A tyrosine on one helix of the regulatory protein RecX, from Leptotrichiaceae, is the landmark of this binding site: the starting design, a 71-residue minibinder, gathers side chains from its first and third helices around that ring. All structures here are computed, and every outcome comes from comparing predicted interfaces rather than from measurement.

Target sequence: MIIQKIKSNKLYLENDEVIDINPDIIHEFKLKSNMDISGIYTDIIKASIKNKAFYYIYLKSRTRYELLSKLKLKYFDKKELIEEVLDYLEENLYINDVDYAISYILSHKNSKTKNTMKLLQKGIKKQDIDEAYEDIPNDMEKEQLSEEVRKLKEKNYEDAKIILTLTRKGYRYNDIKENLKK

Starting binder: MDDFEFFLYLLEVLPILFEAGMSPSDIRRTLEAEIVAYREKTGDESISSRILEFLVRMIKRLERKEERKRR

Computed backbone of the complex, before any changes:
Amino acid sequence: MIIQKIKSNKLYLENDEVIDINPDIIHEFKLKSNMDISGIYTDIIKASIKNKAFYYIYLKSRTRYELLSKLKLKYFDKKELIEEVLDYLEENLYINDVDYAISYILSHKNSKTKNTMKLLQKGIKKQDIDEAYEDIPNDMEKEQLSEEVRKLKEKNYEDAKIILTLTRKGYRYNDIKENLKK
Amino acid sequence: MDDFEFFLYLLEVLPILFEAGMSPSDIRRTLEAEIVAYREKTGDESISSRILEFLVRMIKRLERKEERKRR
Repeated sequence: MIIQKIKSNKLYLENDEVIDINPDIIHEFKLKSNMDISGIYTDIIKASIKNKAFYYIYLKSRTRYELLSKLKLKYFDKKELIEEVLDYLEENLYINDVDYAISYILSHKNSKTKNTMKLLQKGIKKQDIDEAYEDIPNDMEKEQLSEEVRKLKEKNYEDAKIILTLTRKGYRYNDIKENLKK
Repeated sequence: MDDFEFFLYLLEVLPILFEAGMSPSDIRRTLEAEIVAYREKTGDESISSRILEFLVRMIKRLERKEERKRR
């Protein structure tokens, strides 16, 4: 593997492969044109993946699964190297699915059942979701439901429409019915 | 320095301050001051709140990790 050129934060190889890099990667590996990188290729790819992963995190908060999925689109067939980078990010606390779940739960006024389903869809493990809920006040769902019923009554919703709206948010019929008597 | 390079700079600084023994609250104030200075130089208001949220969460994670080690 021979470097053809280095330009605009990209590494061009003679086999037409183009690798995204940055000045720190160029400096760390002392990269220059006509260099044979066969012995350090894997290390360069991991550094490239790591830089791209930080860029995706910079753009928005992501679960480990979401970050894996996005990196696989850019670094096709490099899944093992991506997993190593994600392990590094987790070990150094740059990503954390428990913290993601806590933030999601606090910002979404849904039942525990619906939030759990949404978080599973984002690839967070059930054990991490359960750990997230240990940091959530036990009465928060009851308070959220009471507030949601109050808001809908202020909009002059009929009881049947309130029940329909809140069952779509994952609340149980009997819990909604109890709040309608208040 | 662009906004992403600034983000990477803060990520390098945060663990150094933590390992130097700074309290989480002092680290937060230090990083907030860096963000304010960056905004004044560049005029970019949009990055400060999201970066601050990320850094605050990371400080909390570091704090929890240290508490577990003491057990």

The tyrosine is target Y58. The binder's first helix lies against it and the nearby target F54, while its third helix runs from Y58 past the target's L93–Y94 loop toward the acidic D99 and D135. Both chains have a phenylalanine at position 54, so keep track of which is meant. Replacements always refer to the binder.

## Variant 1: L55F

For the L55F variant, the interface is predicted to bind about as well as the starting one. Position 55, on the third helix, has no lasting contact with RecX as either leucine or phenylalanine. Binder F54 loses touch with target Y94, at no evident cost, and L55 stays.

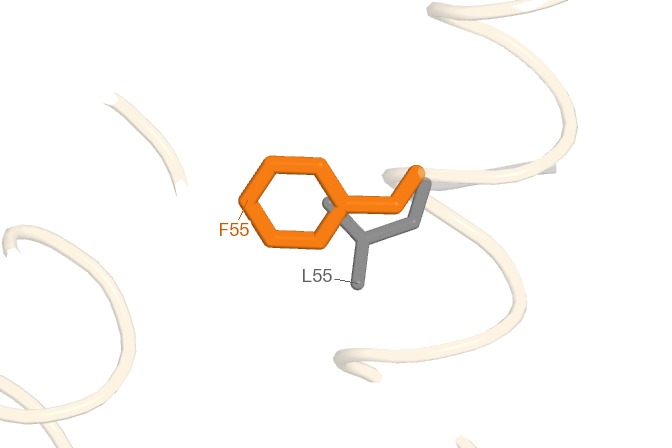
L55F, with the old side chain in gray and the new in orange; no target residue, blue in these close-ups, is near enough to be drawn. In every panel, a dashed line is a polar contact in that particular model; the text goes by what most predictions agree on, which may be fewer bonds.

## Variant 2: R61E

The interface after R61E is plausibly less stable. Binder R61, on the third helix, lies against target L93, N96 and D99, hydrogen-bonds to the L93 backbone and forms a salt bridge with D99. The glutamate variant cannot be placed reliably, but putting a negative charge beside D99 is a likely problem. R61 is kept.

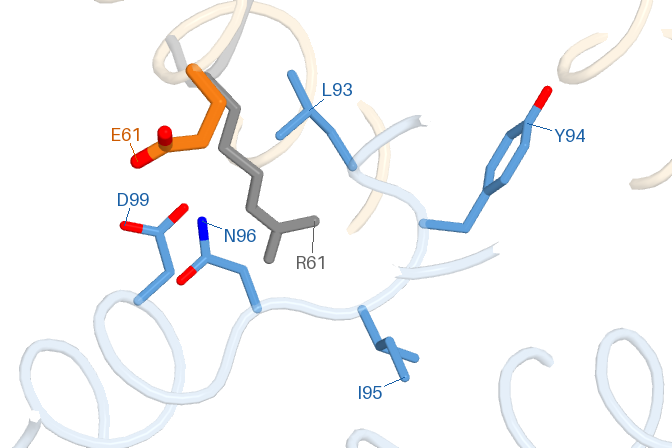
R61E beside target L93, Y94, N96 and D99.

## Variant 3: F4Y

The F4Y variant is expected to lose affinity for the target. Binder F4, on the first helix, nestles among target N51, F54, Y55 and Y58. The model leaves the variant's position uncertain, so we can only infer that an added hydroxyl fits poorly in this largely aromatic patch. It is not adopted.

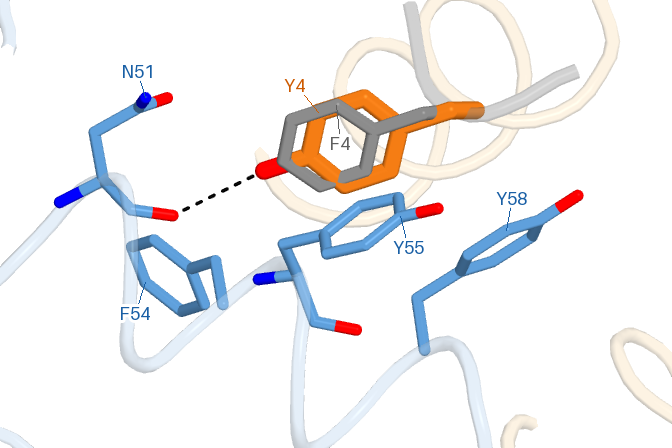
F4Y among target N51, F54, Y55 and Y58.

## Variant 4: F7L

As a variant of the starting design, F7L is predicted to be a much weaker binder. Binder F7, also on the first helix, rests against target Y58. No dependable arrangement emerges with leucine, which is still hydrophobic but may lack the broad, flat face that suits a tyrosine ring. F7 remains.

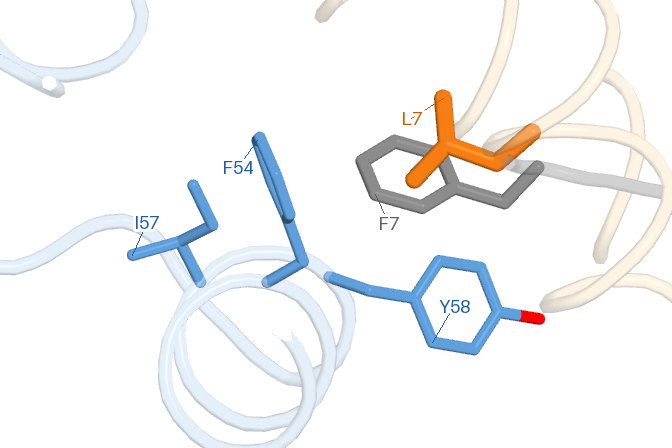
F7L near target F54, I57 and Y58.

## Variant 5: F4W

For the F4W variant, the modelled interface binds worse. Again the complex is too uncertain to read contacts from. Tryptophan and tyrosine both outgrow phenylalanine and add a polar group, so the space beside target F54, Y55 and Y58 may favor the smaller, plain ring, which stays.

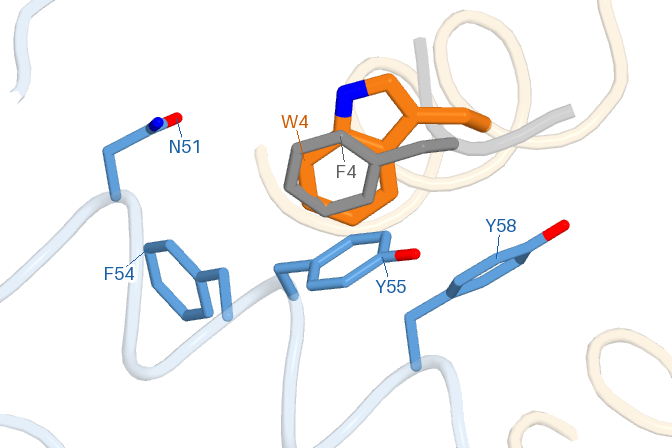
F4W among target N51, F54, Y55 and Y58.

## Variant 6: F54Y

The interface after F54Y is plausibly more stable. On the third helix, the binder's phenylalanine touches target I57 and Y94. Tyrosine keeps the I57 contact and hydrogen-bonds to the Y94 backbone, while binder R57 gains a hydrogen bond to the backbone of target D99. Loops often leave backbone groups available, and here the hydroxyl apparently finds a partner. This becomes the best design so far.

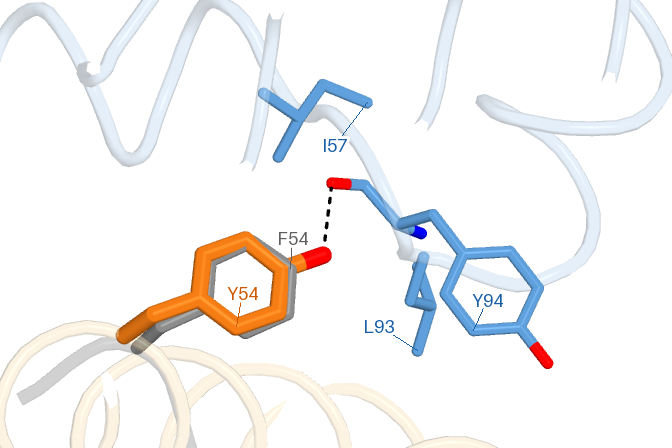
F54Y beside target I57, L93 and Y94.

## Variant 7: M58F

The M58F variant is expected to gain affinity. Binder M58, a helical turn further along, touches target Y94, whereas phenylalanine covers both L93 and Y94. Binder L62 gives up its contact with L93, but a rigid ring probably fits this hydrophobic surface better than flexible methionine. M58F is carried forward with F54Y.

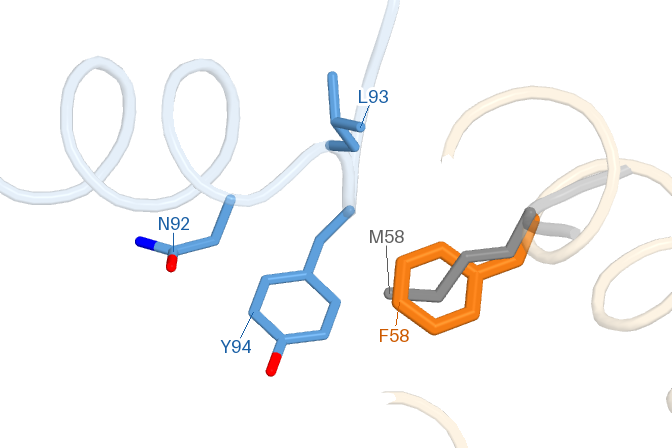
M58F beside target N92, L93 and Y94.

## Variant 8: R61T

As a variant of the best design so far, R61T is a far weaker predicted binder. Threonine still touches target L93 and D99 and hydrogen-bonds to D99, but the salt bridge, the N96 contact and the bond to the L93 backbone are gone. Together with R61E, this suggests that the position needs both reach and positive charge. Arginine stays.

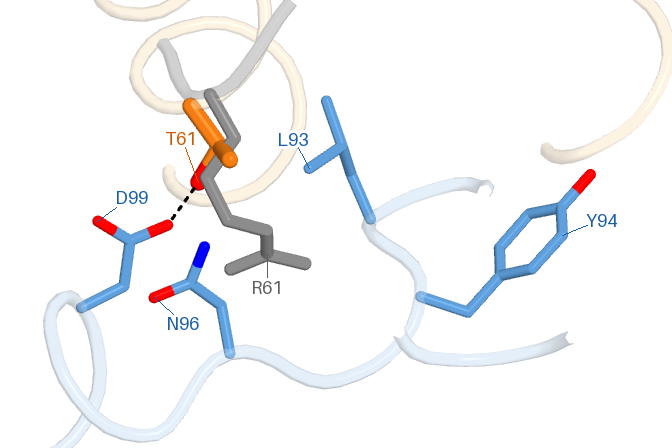
R61T beside target L93, Y94, N96 and D99.

## Variant 9: Y54I

For the Y54I variant, the interface is computed to bind much worse. Binder Y54 spans from target I57 to the Y94 backbone. Isoleucine is shorter and has no side-chain hydrogen-bonding group, a likely explanation, although the variant has no trustworthy placement. Y54 is retained.

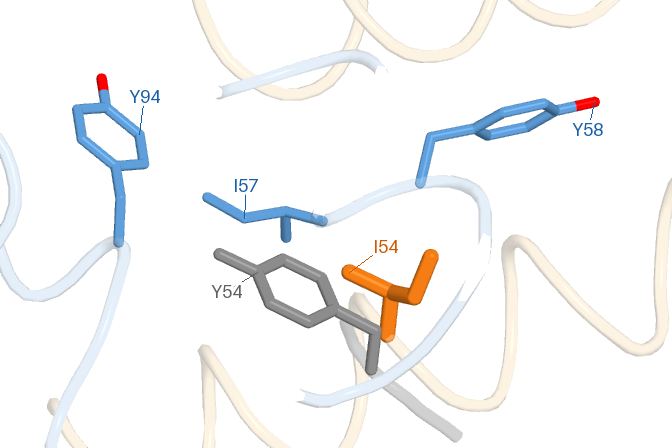
Y54I near target I57, Y58 and Y94.

## Variant 10: Y54L

The interface after Y54L is plausibly far less stable, and its geometry is likewise unresolved. Leucine generally suits a helix better than isoleucine, so helix preference alone is an unlikely explanation. Both lack the ring and hydroxyl that engage target I57 and Y94, and tyrosine again stays.

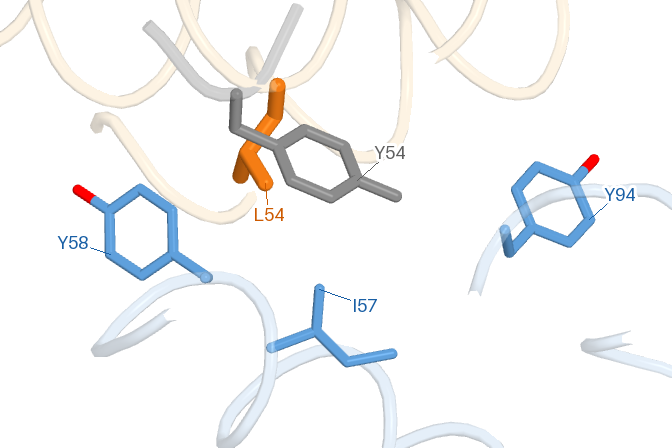
Y54L near target I57, Y58 and Y94.

## Variant 11: R71Q

The R71Q variant is expected to keep roughly the affinity of the best design so far. Position 71 is the binder's last residue, beyond the third helix, and neither side chain engages RecX steadily. The replacement is not taken up.

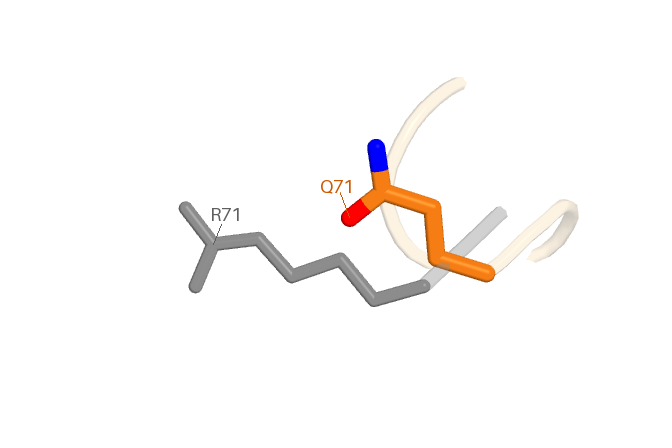
R71Q, with no target residue near enough to be drawn.

## Variant 12: R64A

As a variant of the best design so far, R64A is predicted to be about equally effective. Binder R64, late in the third helix, forms salt bridges with target E131 and D135, and alanine makes no steady contact. Salt bridges at an interface's edge may add little because water solvates the separated charges well. R64 remains.

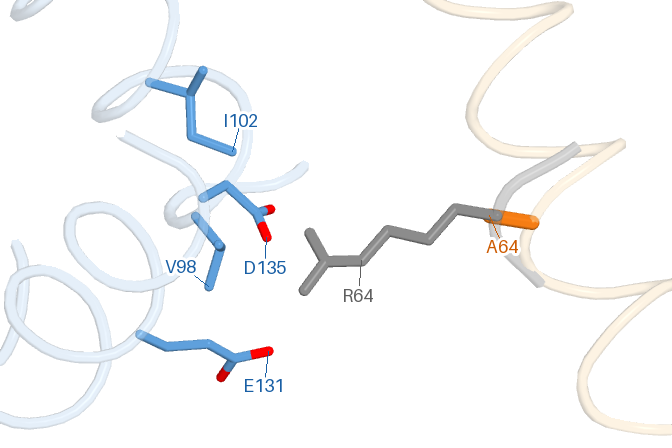
R64A near target V98, I102, E131 and D135.

## Variant 13: R50H/K65R

For the R50H/K65R variant, the interface is predicted to bind far better. Both positions are on the third helix. Binder R50 lies against target Y58 and L59; histidine instead hydrogen-bonds to the backbone of I57, Y58 and K60 and touches K60 and S61. Position 65 contacts target L93 as either lysine or arginine, and the backbone of binder L11 gains a hydrogen bond to target Y94.

A compact polar ring seems well suited to the backbone groups exposed where the target helix ends. However, neither replacement is tried alone, so the gain belongs to the pair. Both are carried forward.

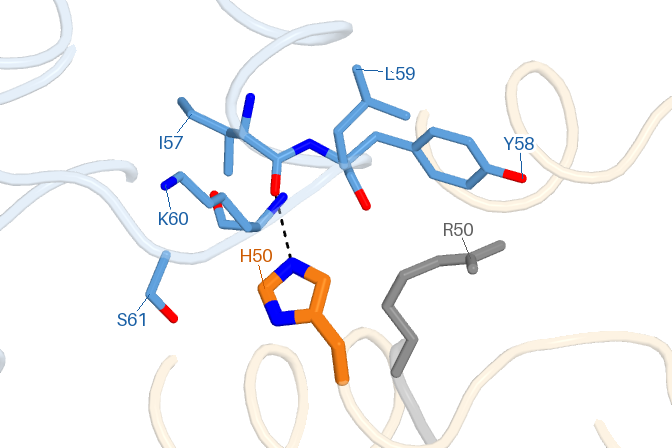
R50H beside target I57, Y58, L59, K60 and S61.

## Variant 14: F7M/L14I

The interface after F7M/L14I is plausibly less stable. Methionine at binder position 7 still meets target Y58, and position 14, further along the first helix, has no steady contact before or after. The contacts do not explain the loss. A preference for a ring at position 7 would agree with F7L, but L14I may contribute. Neither is kept.

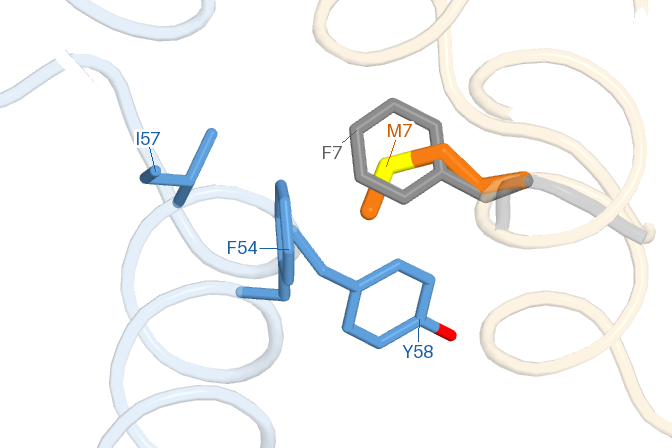
F7M near target F54, I57 and Y58.

## Variant 15: L11A/I51K

The L11A/I51K variant is expected to lose much affinity. Binder L11, on the first helix, touches target F54 and Y94; alanine keeps only the backbone hydrogen bond to Y94. On the third helix, lysine at 51 still meets target Y58 but brings a charge where isoleucine was nonpolar. Either change could be costly, and both are dropped.

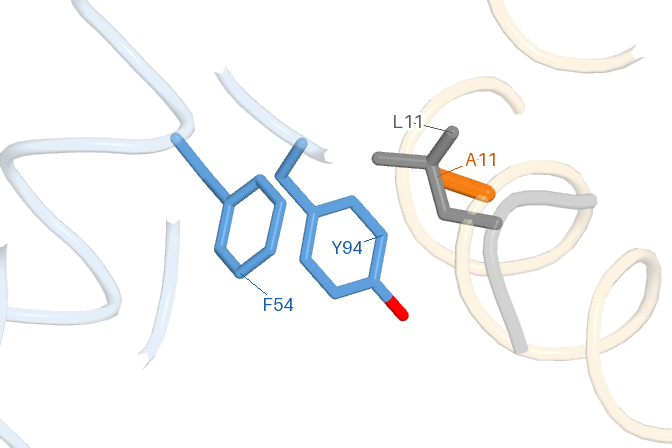
L11A beside target F54 and Y94.

## Variant 16: D3S/L11A

As a variant of the best design so far, D3S/L11A is a weaker predicted binder. Near the start of the first helix, serine keeps aspartate's contact with target Y58 and adds a hydrogen bond to it. Binder R65 gains a hydrogen bond to the target E91 backbone, and binder R68 a salt bridge with target E131. Yet alanine again loses the side-chain contacts with target F54 and Y94. That recurring gap is a likely cause, though L11A is never isolated. The pair is set aside.

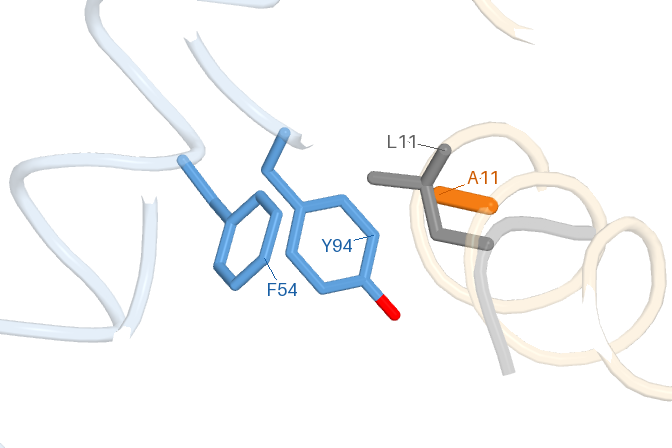
L11A beside target F54 and Y94.

## Variant 17: Y54L

For the Y54L variant, now made with H50 and R65 present, the modelled interface binds much worse. Leucine touches target Y58 in place of I57 and the Y94 backbone. Binder I47 and H50 also settle against Y58, and binder R61 bonds to the Y94 backbone. Meanwhile, binder L11 loses its hydrogen bond to Y94, and H50 loses its bond to I57 and its side-chain contact with K60. The tyrosine thus appears to hold neighboring interactions in place, and it stays.

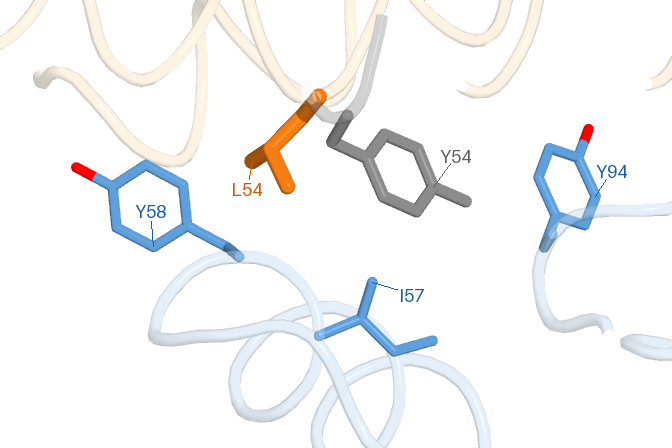
Y54L near target I57, Y58 and Y94.

## What RecX wants from a binder

The best design overall is R50H/F54Y/M58F/K65R, with a confidently modelled interface predicted to be far better than the starting one.

Final binder: MDDFEFFLYLLEVLPILFEAGMSPSDIRRTLEAEIVAYREKTGDESISSHILEYLVRFIKRLERREERKRR

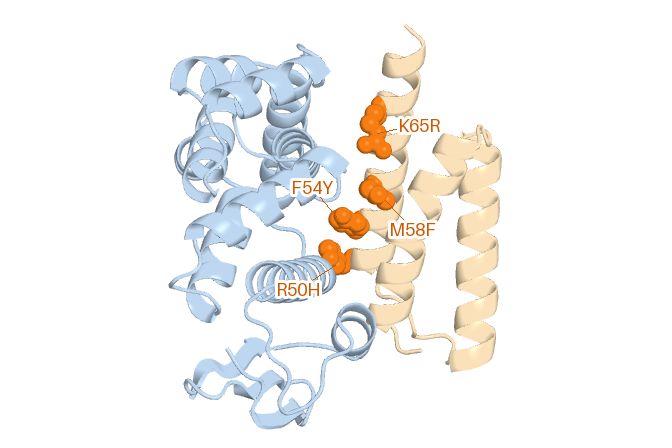
The final complex, with the target in pale blue, the binder in pale orange and side chains that differ from the start as orange spheres.

The predictions favor hydrophobic cover for target F54, Y58 and Y94: phenylalanine at binder positions 4 and 7 and, on evidence from paired replacements, leucine at 11 and isoleucine at 51. At the target's L93–Y94 loop, they favor tyrosine at binder 54 to reach the backbone, phenylalanine at 58 to cover the side chains, and arginine at 61 to pair with target D99. Histidine at 50, facing the end of the target helix, is favored together with arginine at 65.

They argue against larger rings at binder position 4, aliphatic side chains at 7 or 54, and a short or acidic residue at 61. Alanine at 11 and lysine at 51 are also suspect. The replacements tried at 55, 64 and 71 make little predicted difference.